Mutating a minibinder against a homeobox domain-containing protein

The target is a homeobox domain-containing protein from Eumetazoa, possibly just one domain of it.

Target sequence: MSAIAAECLDGDQPNKRPRTTITAKQLETLKNAYNNSPKPARHVREQLSQDTGLDMRVVQVWFQNR

Starting binder: SIARIRRRLRRVVGPREADRDMALMMNLVENNARPPPARAMRIFEESAERYVNEIERRRRAAPGVSLERIMDDAFDEVTDDMVARLRQ

The predicted pose of the binder on its target:
């Protein structure tokens, strides 16, 4: 969990610098979704990406790291 | 080898997308691996190769489906299995 919050990956730069930080509001949204479905389908991940502004891959990895 | 797999993936999906996906897979390894490190690296290498193989297979089987869709689905399946194996 903390790795995503501290070390968001976008993949374009040397991996020493985080590119995306998950805010408390974004985290709350993701945690609520996790409580409903730990392995969300694609359309759910798309909705979460839209709602949070996070990249689809970031959302996907967040759920897999839980 | 990881270098060979990365080169294959870069040819199929493009350099930026390949490097992104390889880095994300490594992030999952780092966060889910159990000792020893050699086991985790073997699982990573096998999973990265499965990812490339699965993209190529799906492109042949469904030429009308976008590369983006194929990648999303393959990545999800391969990384779900990879994480399960890492946690065993």
């Amino acid at each position: 969990m903390s790795a995503i919050a501290a070390e968001c990956l976008d993949g374009d730069q040397p991996n020493k610098r985080p590119r995306t930080t998950i805010t408390a509001k974004q985290l709350e949204t993701l945690k609520n979704a996790y409580n409903n479905s730990p392995k969300p389908a694609r359309h759910v991940r798309e909705q979460l990406s839209q709602d949070t502004g996070l990249d689809m891959r970031v959302v996907q990895v967040w759920f897999q790291n839980r | 080898s990881i270098a060979r797999i990365r080169r294959r993936l870069r040819r199929v999906v493009g350099p930026r997308e390949a490097d992104r996906d390889m880095a994300l897979m490594m992030n999952l390894v780092e966060n889910n691996a159990r000792p020893p490190p050699a086991r985790a690296m073997r699982i990573f290498e096998e999973s990265a190769e499965r990812y490339v193989n699965e993209i190529e297979r799906r492109r042949r089987a469904a030429p009308g489906v976008s590369l983006e869709r194929i990648m999303d689905d393959a990545f999800d399946e391969v990384t779900d299995d990879m994480v399960a194996r890492l946690r065993q």

Nothing here was measured: every structure and every effect on binding is a computed prediction.

The first mutant puts leucine in place of Ala23, in the binder's helix 2, where the alanine only grazes target Leu9. Checked in silico, it looks like a wash, so the starting design remains the baseline. The mutant cannot be placed reliably on the target, which leaves the leucine's contacts uncertain.

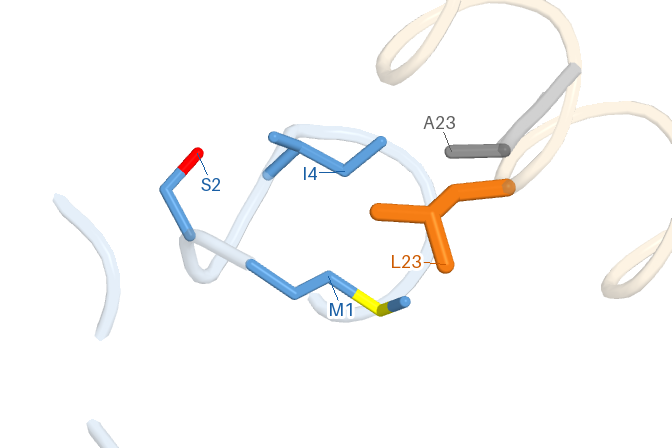
Leucine in place of binder Ala23, with the old side chain gray, the new one orange, and target Met1, Ser2 and Ile4 blue. Dashes in these pictures mark polar contacts in a single prediction; the text goes by what most predictions agree on, which may be fewer bonds.

Next is tyrosine in place of Leu28, a helix 2 residue resting against target Val61 and Gln64. As far as predicted binding goes, the mutation is detrimental, and leucine stays. No dependable model of the complex emerges, but a large ring with a polar tip may fit poorly where leucine sits.

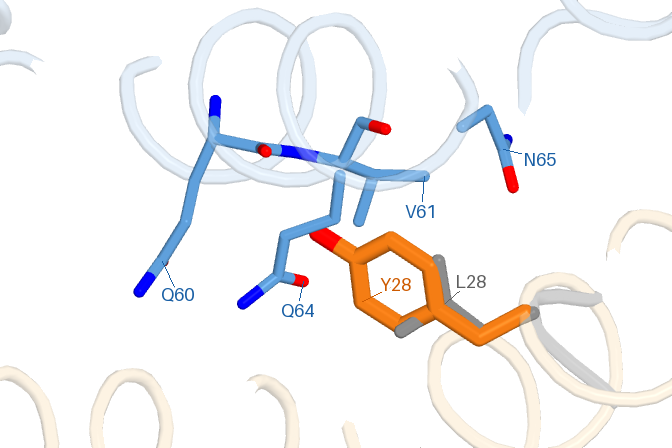
Tyrosine in place of binder Leu28, overlaid on the earlier design's pose, with target Gln60, Val61, Gln64 and Asn65.

The third mutant has aspartate in place of Glu17 in helix 2, histidine in place of Pro35 in a loop, and glutamate in place of Asp76 in helix 4. Of the old residues, only Asp76 makes steady contact, through a salt bridge to target Arg45 and a hydrogen bond to target Gln60. Carrying these mutations, the binder is improved in predicted binding and becomes the baseline. Glu76 keeps the salt bridge and lies against target Gln60. Binder Met71 gains contact with target Arg57, while binder Asp72 stops packing against target Arg42. Glutamate's extra reach may help, but the three mutations cannot be credited separately.

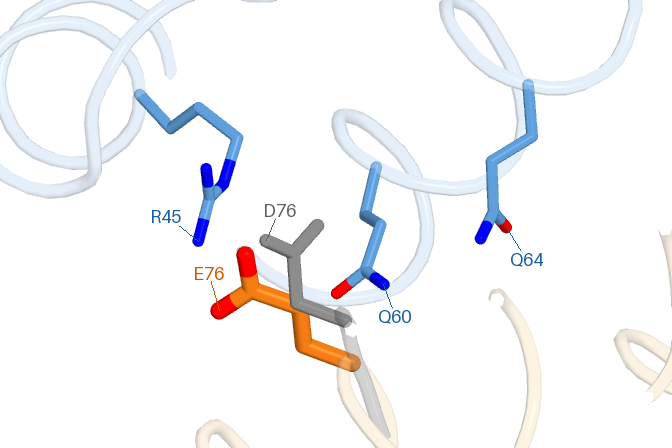
Glutamate in place of binder Asp76, with target Arg45, Gln60 and Gln64.

Now take glutamate in place of Asp21 and leucine in place of Ala23, both in helix 2, with asparagine in place of Phe75 in helix 4. In this baseline, Asp21 forms a salt bridge with target Arg57, Ala23 touches target Arg17 and Pro18, and Phe75 covers target Arg57 and Val61. The prediction is a regression from the baseline, and all three are dropped. The modelled complex is too uncertain to read. Replacing an aromatic ring with a small amide could remove useful packing, and lengthening the acid could strain the salt bridge.

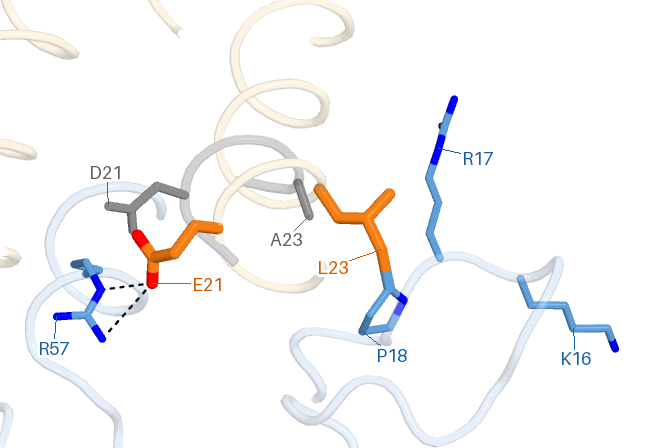
Leucine in place of binder Ala23 and glutamate in place of binder Asp21, with target Lys16, Arg17, Pro18 and Arg57.

The next mutant has isoleucine in place of Leu28, which still contacts target Val61 and Gln64. In silico it looks like a downgrade and is not kept. Ile28 reaches only target Val61, and the binder shifts, separating its Ala23 from target Pro18 and its Glu30 from target Arg17. Isoleucine branches closer to the backbone than leucine, so shape probably matters here as well as hydrophobicity.

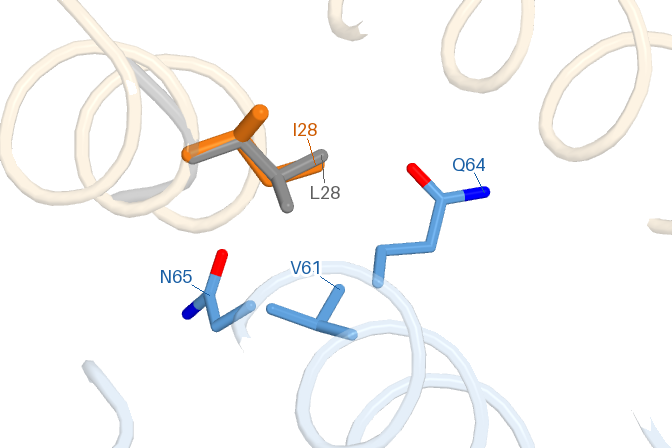
Isoleucine in place of binder Leu28, with the earlier binder overlaid on the mutant's pose, alongside target Val61, Gln64 and Asn65.

Isoleucine in place of Leu28 then comes with two helix 4 mutations, valine in place of Met71 and phenylalanine in place of Glu76. Met71 leans on target Arg57, while Glu76 pairs with target Arg45 and touches target Gln60. For predicted binding, the combination is neutral, and the baseline stands. Ile28 contacts target Val61, Val71 contacts target Arg57, and Phe76 lies against target Arg45 and Gln60. Binder Asp80 loses its hydrogen bond to target Gln64. Since Ile28 alone is unfavorable, the other mutations seem to compensate, perhaps with aromatic packing standing in for the salt bridge.

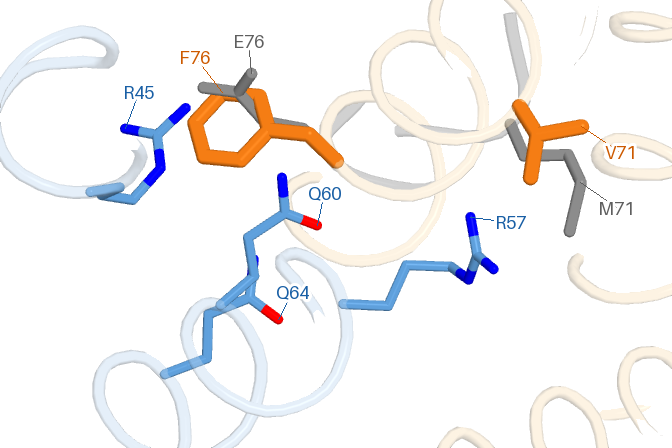
Phenylalanine in place of binder Glu76 and valine in place of binder Met71, with target Arg45, Arg57, Gln60 and Gln64.

Aspartate in place of Arg69 reverses a charge in helix 4, where the arginine sits against the likewise positive target Arg42. With this mutation, the binder is impaired in predicted binding, so arginine stays. Charge alone would suggest the opposite, and there is no trustworthy structure to explain the result. Possibly the long side chain supplies packing that aspartate cannot.

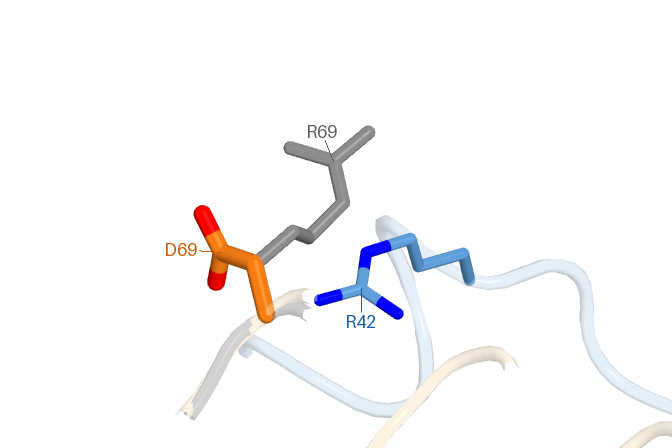
Aspartate in place of binder Arg69, overlaid on the earlier design's pose, with target Arg42.

In helix 2, valine goes in place of Arg20, which forms a salt bridge with target Asp55 but also lies near the positive target Arg57. The computed result is no real change from the baseline, and valine is not adopted. Val20 has no lasting contact, and the binder moves, losing the contacts of its Ala23 with target Pro18 and its Glu30 with target Arg17. Relief of repulsion may roughly cancel the lost attractions.

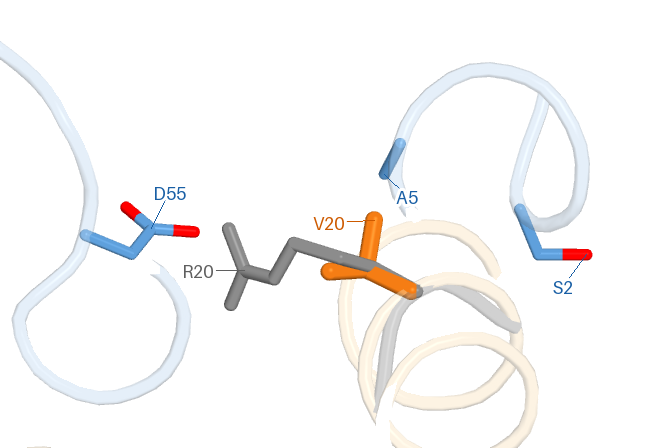
Valine in place of binder Arg20, with the earlier binder overlaid on the mutant's pose, alongside target Ser2, Ala5 and Asp55.

Methionine in place of Arg20 removes the same charge beside target Asp55 and Arg57. Checked in silico, it looks like a large upgrade and becomes the baseline. Met20 nestles against target Arg19, Thr20 and Asp55. The binder repositions, and its Asp17 gains salt bridges to target Arg19 and Arg57, although its Arg16 also approaches target Arg19. Binder Ala23 and Glu30 lose the same contacts as with valine. Because valine also removes the charge, the likely advantage is methionine's long, flexible side chain, which reaches a surface that valine misses.

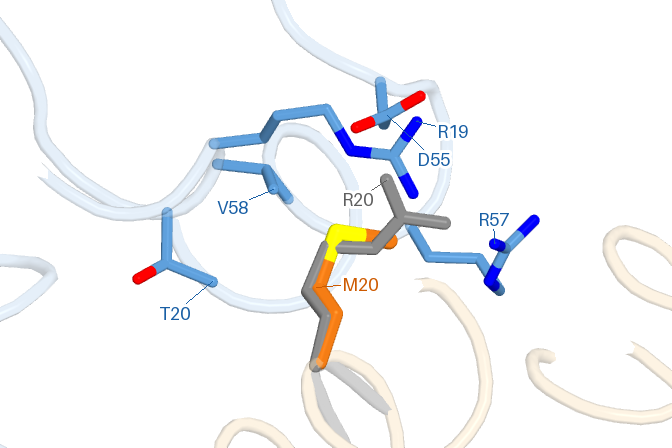
Methionine in place of binder Arg20, with the earlier binder overlaid on the mutant's pose, alongside target Arg19, Thr20, Asp55, Arg57 and Val58.

The following mutant combines asparagine in place of Asp17 with, in helix 4, aspartate in place of Glu68 and serine in place of Met71. Asp17 bridges target Arg19 and Arg57, Glu68 pairs with target Arg57 near target Asp55, and Met71 also touches that arginine. As far as modelled binding goes, the set is detrimental and is discarded. In a shifted pose, Asn17 has no steady partner, Asp68 only brushes target Arg57, and Ser71 hydrogen bonds to it. Those hydrogen bonds probably fail to make up for the lost salt bridges.

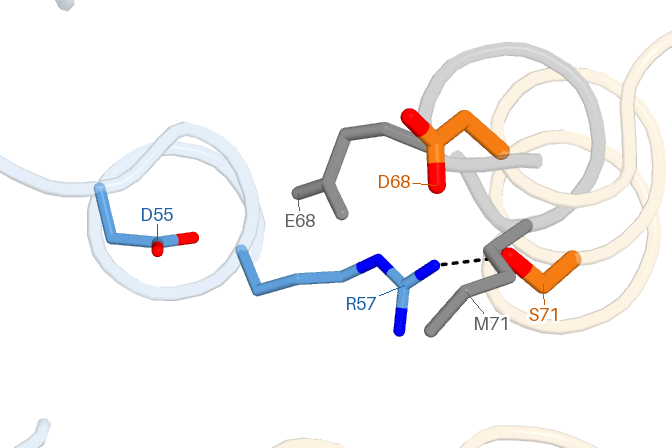
Aspartate in place of binder Glu68 and serine in place of binder Met71, with target Asp55 and Arg57.

Next come histidine in place of Arg16 and valine in place of Glu30 in helix 2, plus alanine in place of Asp72 in helix 4. Arg16 lies against target Arg19, Glu30 now has no steady contact, and Asp72 engages target Met56, Arg57 and Gln60. Carrying all three, the binder is predicted to bind less well than the baseline, so none is kept. The pose shifts and none of the new residues holds a contact. Salt bridges from binder Asp17 to target Arg19 and from binder Glu68 to target Arg57 also disappear. Losing Asp72's own salt bridge to target Arg57 is a plausible cause, though it is not tested alone.

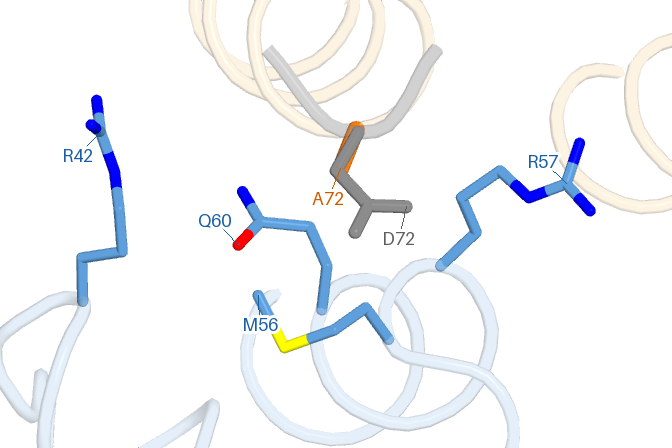
Alanine in place of binder Asp72, with target Arg42, Met56, Arg57 and Gln60.

Another mutant has leucine in place of Met25 in helix 2, serine in place of Pro36 in a loop, and threonine in place of Asp80 in helix 4. Only Asp80 has a steady contact, a hydrogen bond to target Gln64. The prediction is an improvement on the baseline, and all three carry forward. Thr80 skims target Gln60 and Gln64, and binder Val83 takes over from binder Leu28 in packing against that Gln64. These contacts do not clearly explain the gain, which could also come from changes within the binder.

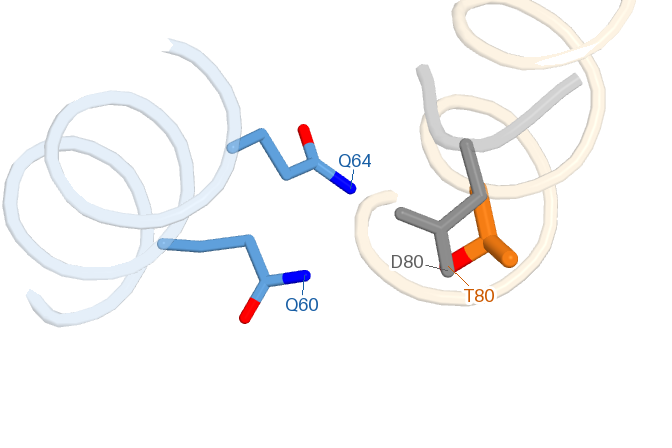
Threonine in place of binder Asp80, with target Gln60 and Gln64.

On that baseline, asparagine goes in place of Ala23, alanine in place of Arg69, and glutamine in place of Val83 in helix 4. Ala23 has no steady partner here, Arg69 touches target Arg42, and Val83 touches target Gln64. In silico this looks like a downgrade, and the baseline holds. Asn23 and Ala69 make no lasting contact, while Gln83 keeps the packing and hydrogen bonds to the backbone of target Gln64. Binder Asp17 and Met20 lose target Arg19, and binder Leu24 loses target Thr20. The losses may outweigh the added hydrogen bonding, but no single mutation can be blamed.

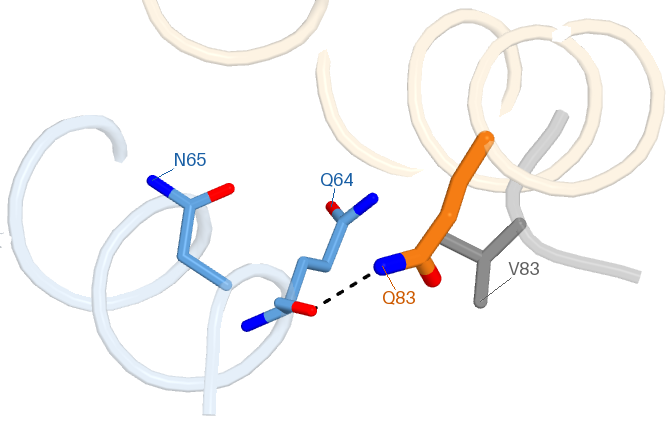
Glutamine in place of binder Val83, with target Gln64 and Asn65.

Proline in place of Asn27 changes a helix 2 residue that hydrogen bonds to target Asn65. For predicted binding it is detrimental, and asparagine stays. Pro27 hardly reaches target Asn65, and binder Asn32 loses its hydrogen bond to that residue, although binder Asn31 gains one. Proline cannot replace the side chain's hydrogen bond and, lacking a backbone NH, probably disturbs the helix too.

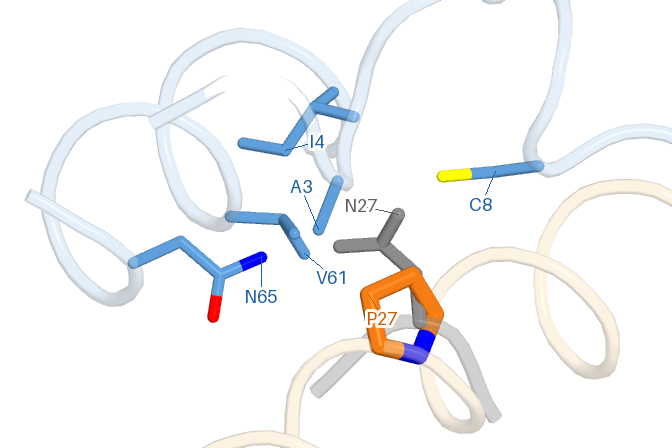
Proline in place of binder Asn27, with target Ala3, Ile4, Cys8, Val61 and Asn65.

Now consider leucine in place of Asp17, arginine in place of Met20, and lysine in place of Glu68. Asp17 pairs with target Arg19, Met20 contacts target Arg19 and Asp55, and Glu68 has no steady contact in this baseline. With these mutations, the binder is impaired in computed binding, and they are set aside. Arg20 retains only target Asp55, Leu17 grazes target Arg57, and Lys68 lightly touches target Asp55, Met56 and Arg57. Removing acids and adding positive charges probably suits this arginine-rich surface poorly.

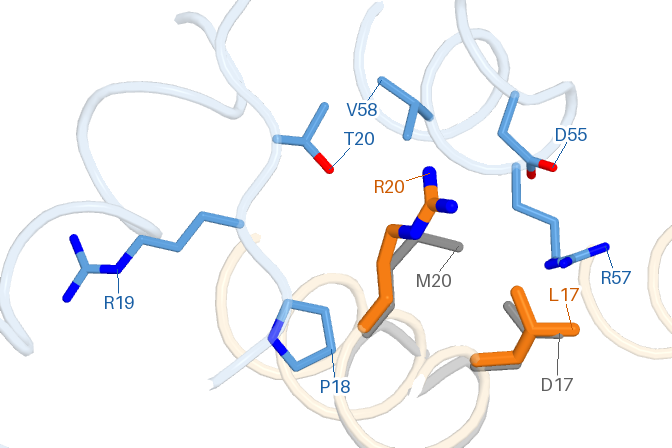
Arginine in place of binder Met20 and leucine in place of binder Asp17, with target Pro18, Arg19, Thr20, Asp55, Arg57 and Val58.

Phenylalanine in place of Leu24 changes a helix 2 residue seated among target Thr20, Arg57, Val58 and Val61. The prediction is a large regression from the baseline, so leucine stays. Phe24 trades target Thr20 for Pro18 while keeping the other partners. The binder shifts, its Asp17 loses target Arg19, and its Met20 loses target Arg19 and Asp55. The ring is probably too bulky to fit without displacing these neighbors.

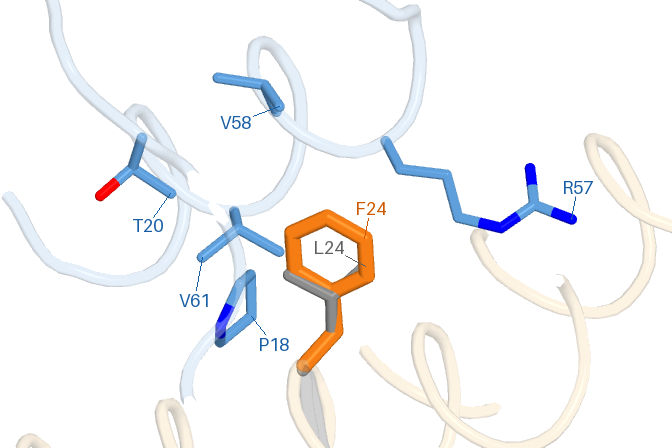
Phenylalanine in place of binder Leu24, with the earlier binder overlaid on the mutant's pose, alongside target Pro18, Thr20, Arg57, Val58 and Val61.

The best design overall is the twelfth mutant, which differs from the start by carrying Asp17, Met20, Leu25, His35, Ser36, Glu76 and Thr80. It is predicted to bind far better than the starting binder, and its interface is modelled with confidence.

Final binder: SIARIRRRLRRVVGPRDADMDMALLMNLVENNARHSPARAMRIFEESAERYVNEIERRRRAAPGVSLERIMDDAFEEVTTDMVARLRQ

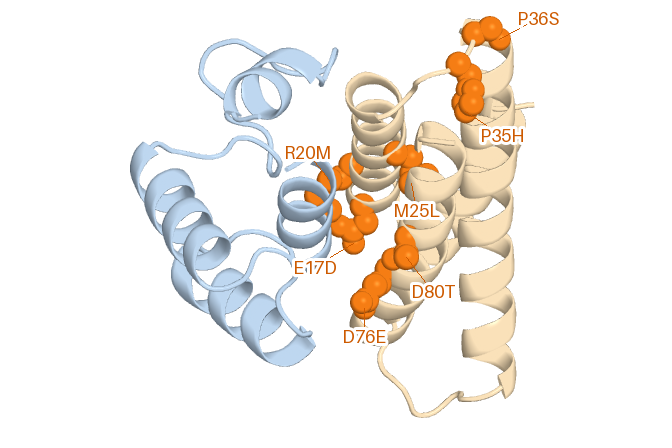
The whole final complex, with the target pale blue, the binder pale orange, and side chains that differ from the start as orange spheres.

Against this target, the predictions favor a nonpolar patch on binder helices 2 and 4, bordered by acids. Position 20 does best with methionine, long and uncharged, against target Arg19 and Asp55. Leucine is preferred at binder positions 24 and 28, around target Val61, while binder Met71 and Phe75 cover target Arg57. Among the binder's acids, Asp17 meets target Arg19, Asp21 and Asp72 meet target Arg57, Asp73 meets target Arg42, and Glu76 meets target Arg45. Their individual value is not isolated, and position 76 accepts phenylalanine in one combination. Binder Asn27 and Asn32 hydrogen bond to target Asn65, and binder Thr79, Val83 and Arg87 engage target Gln64.

The predictions disfavor aromatic rings at binder positions 24 and 28, isoleucine alone at 28, proline at 27, and combinations that strip away the acids facing target Arg19 and Arg57. They also favor keeping binder Arg69 despite its positive neighbor, so charge matching alone is an unreliable guide.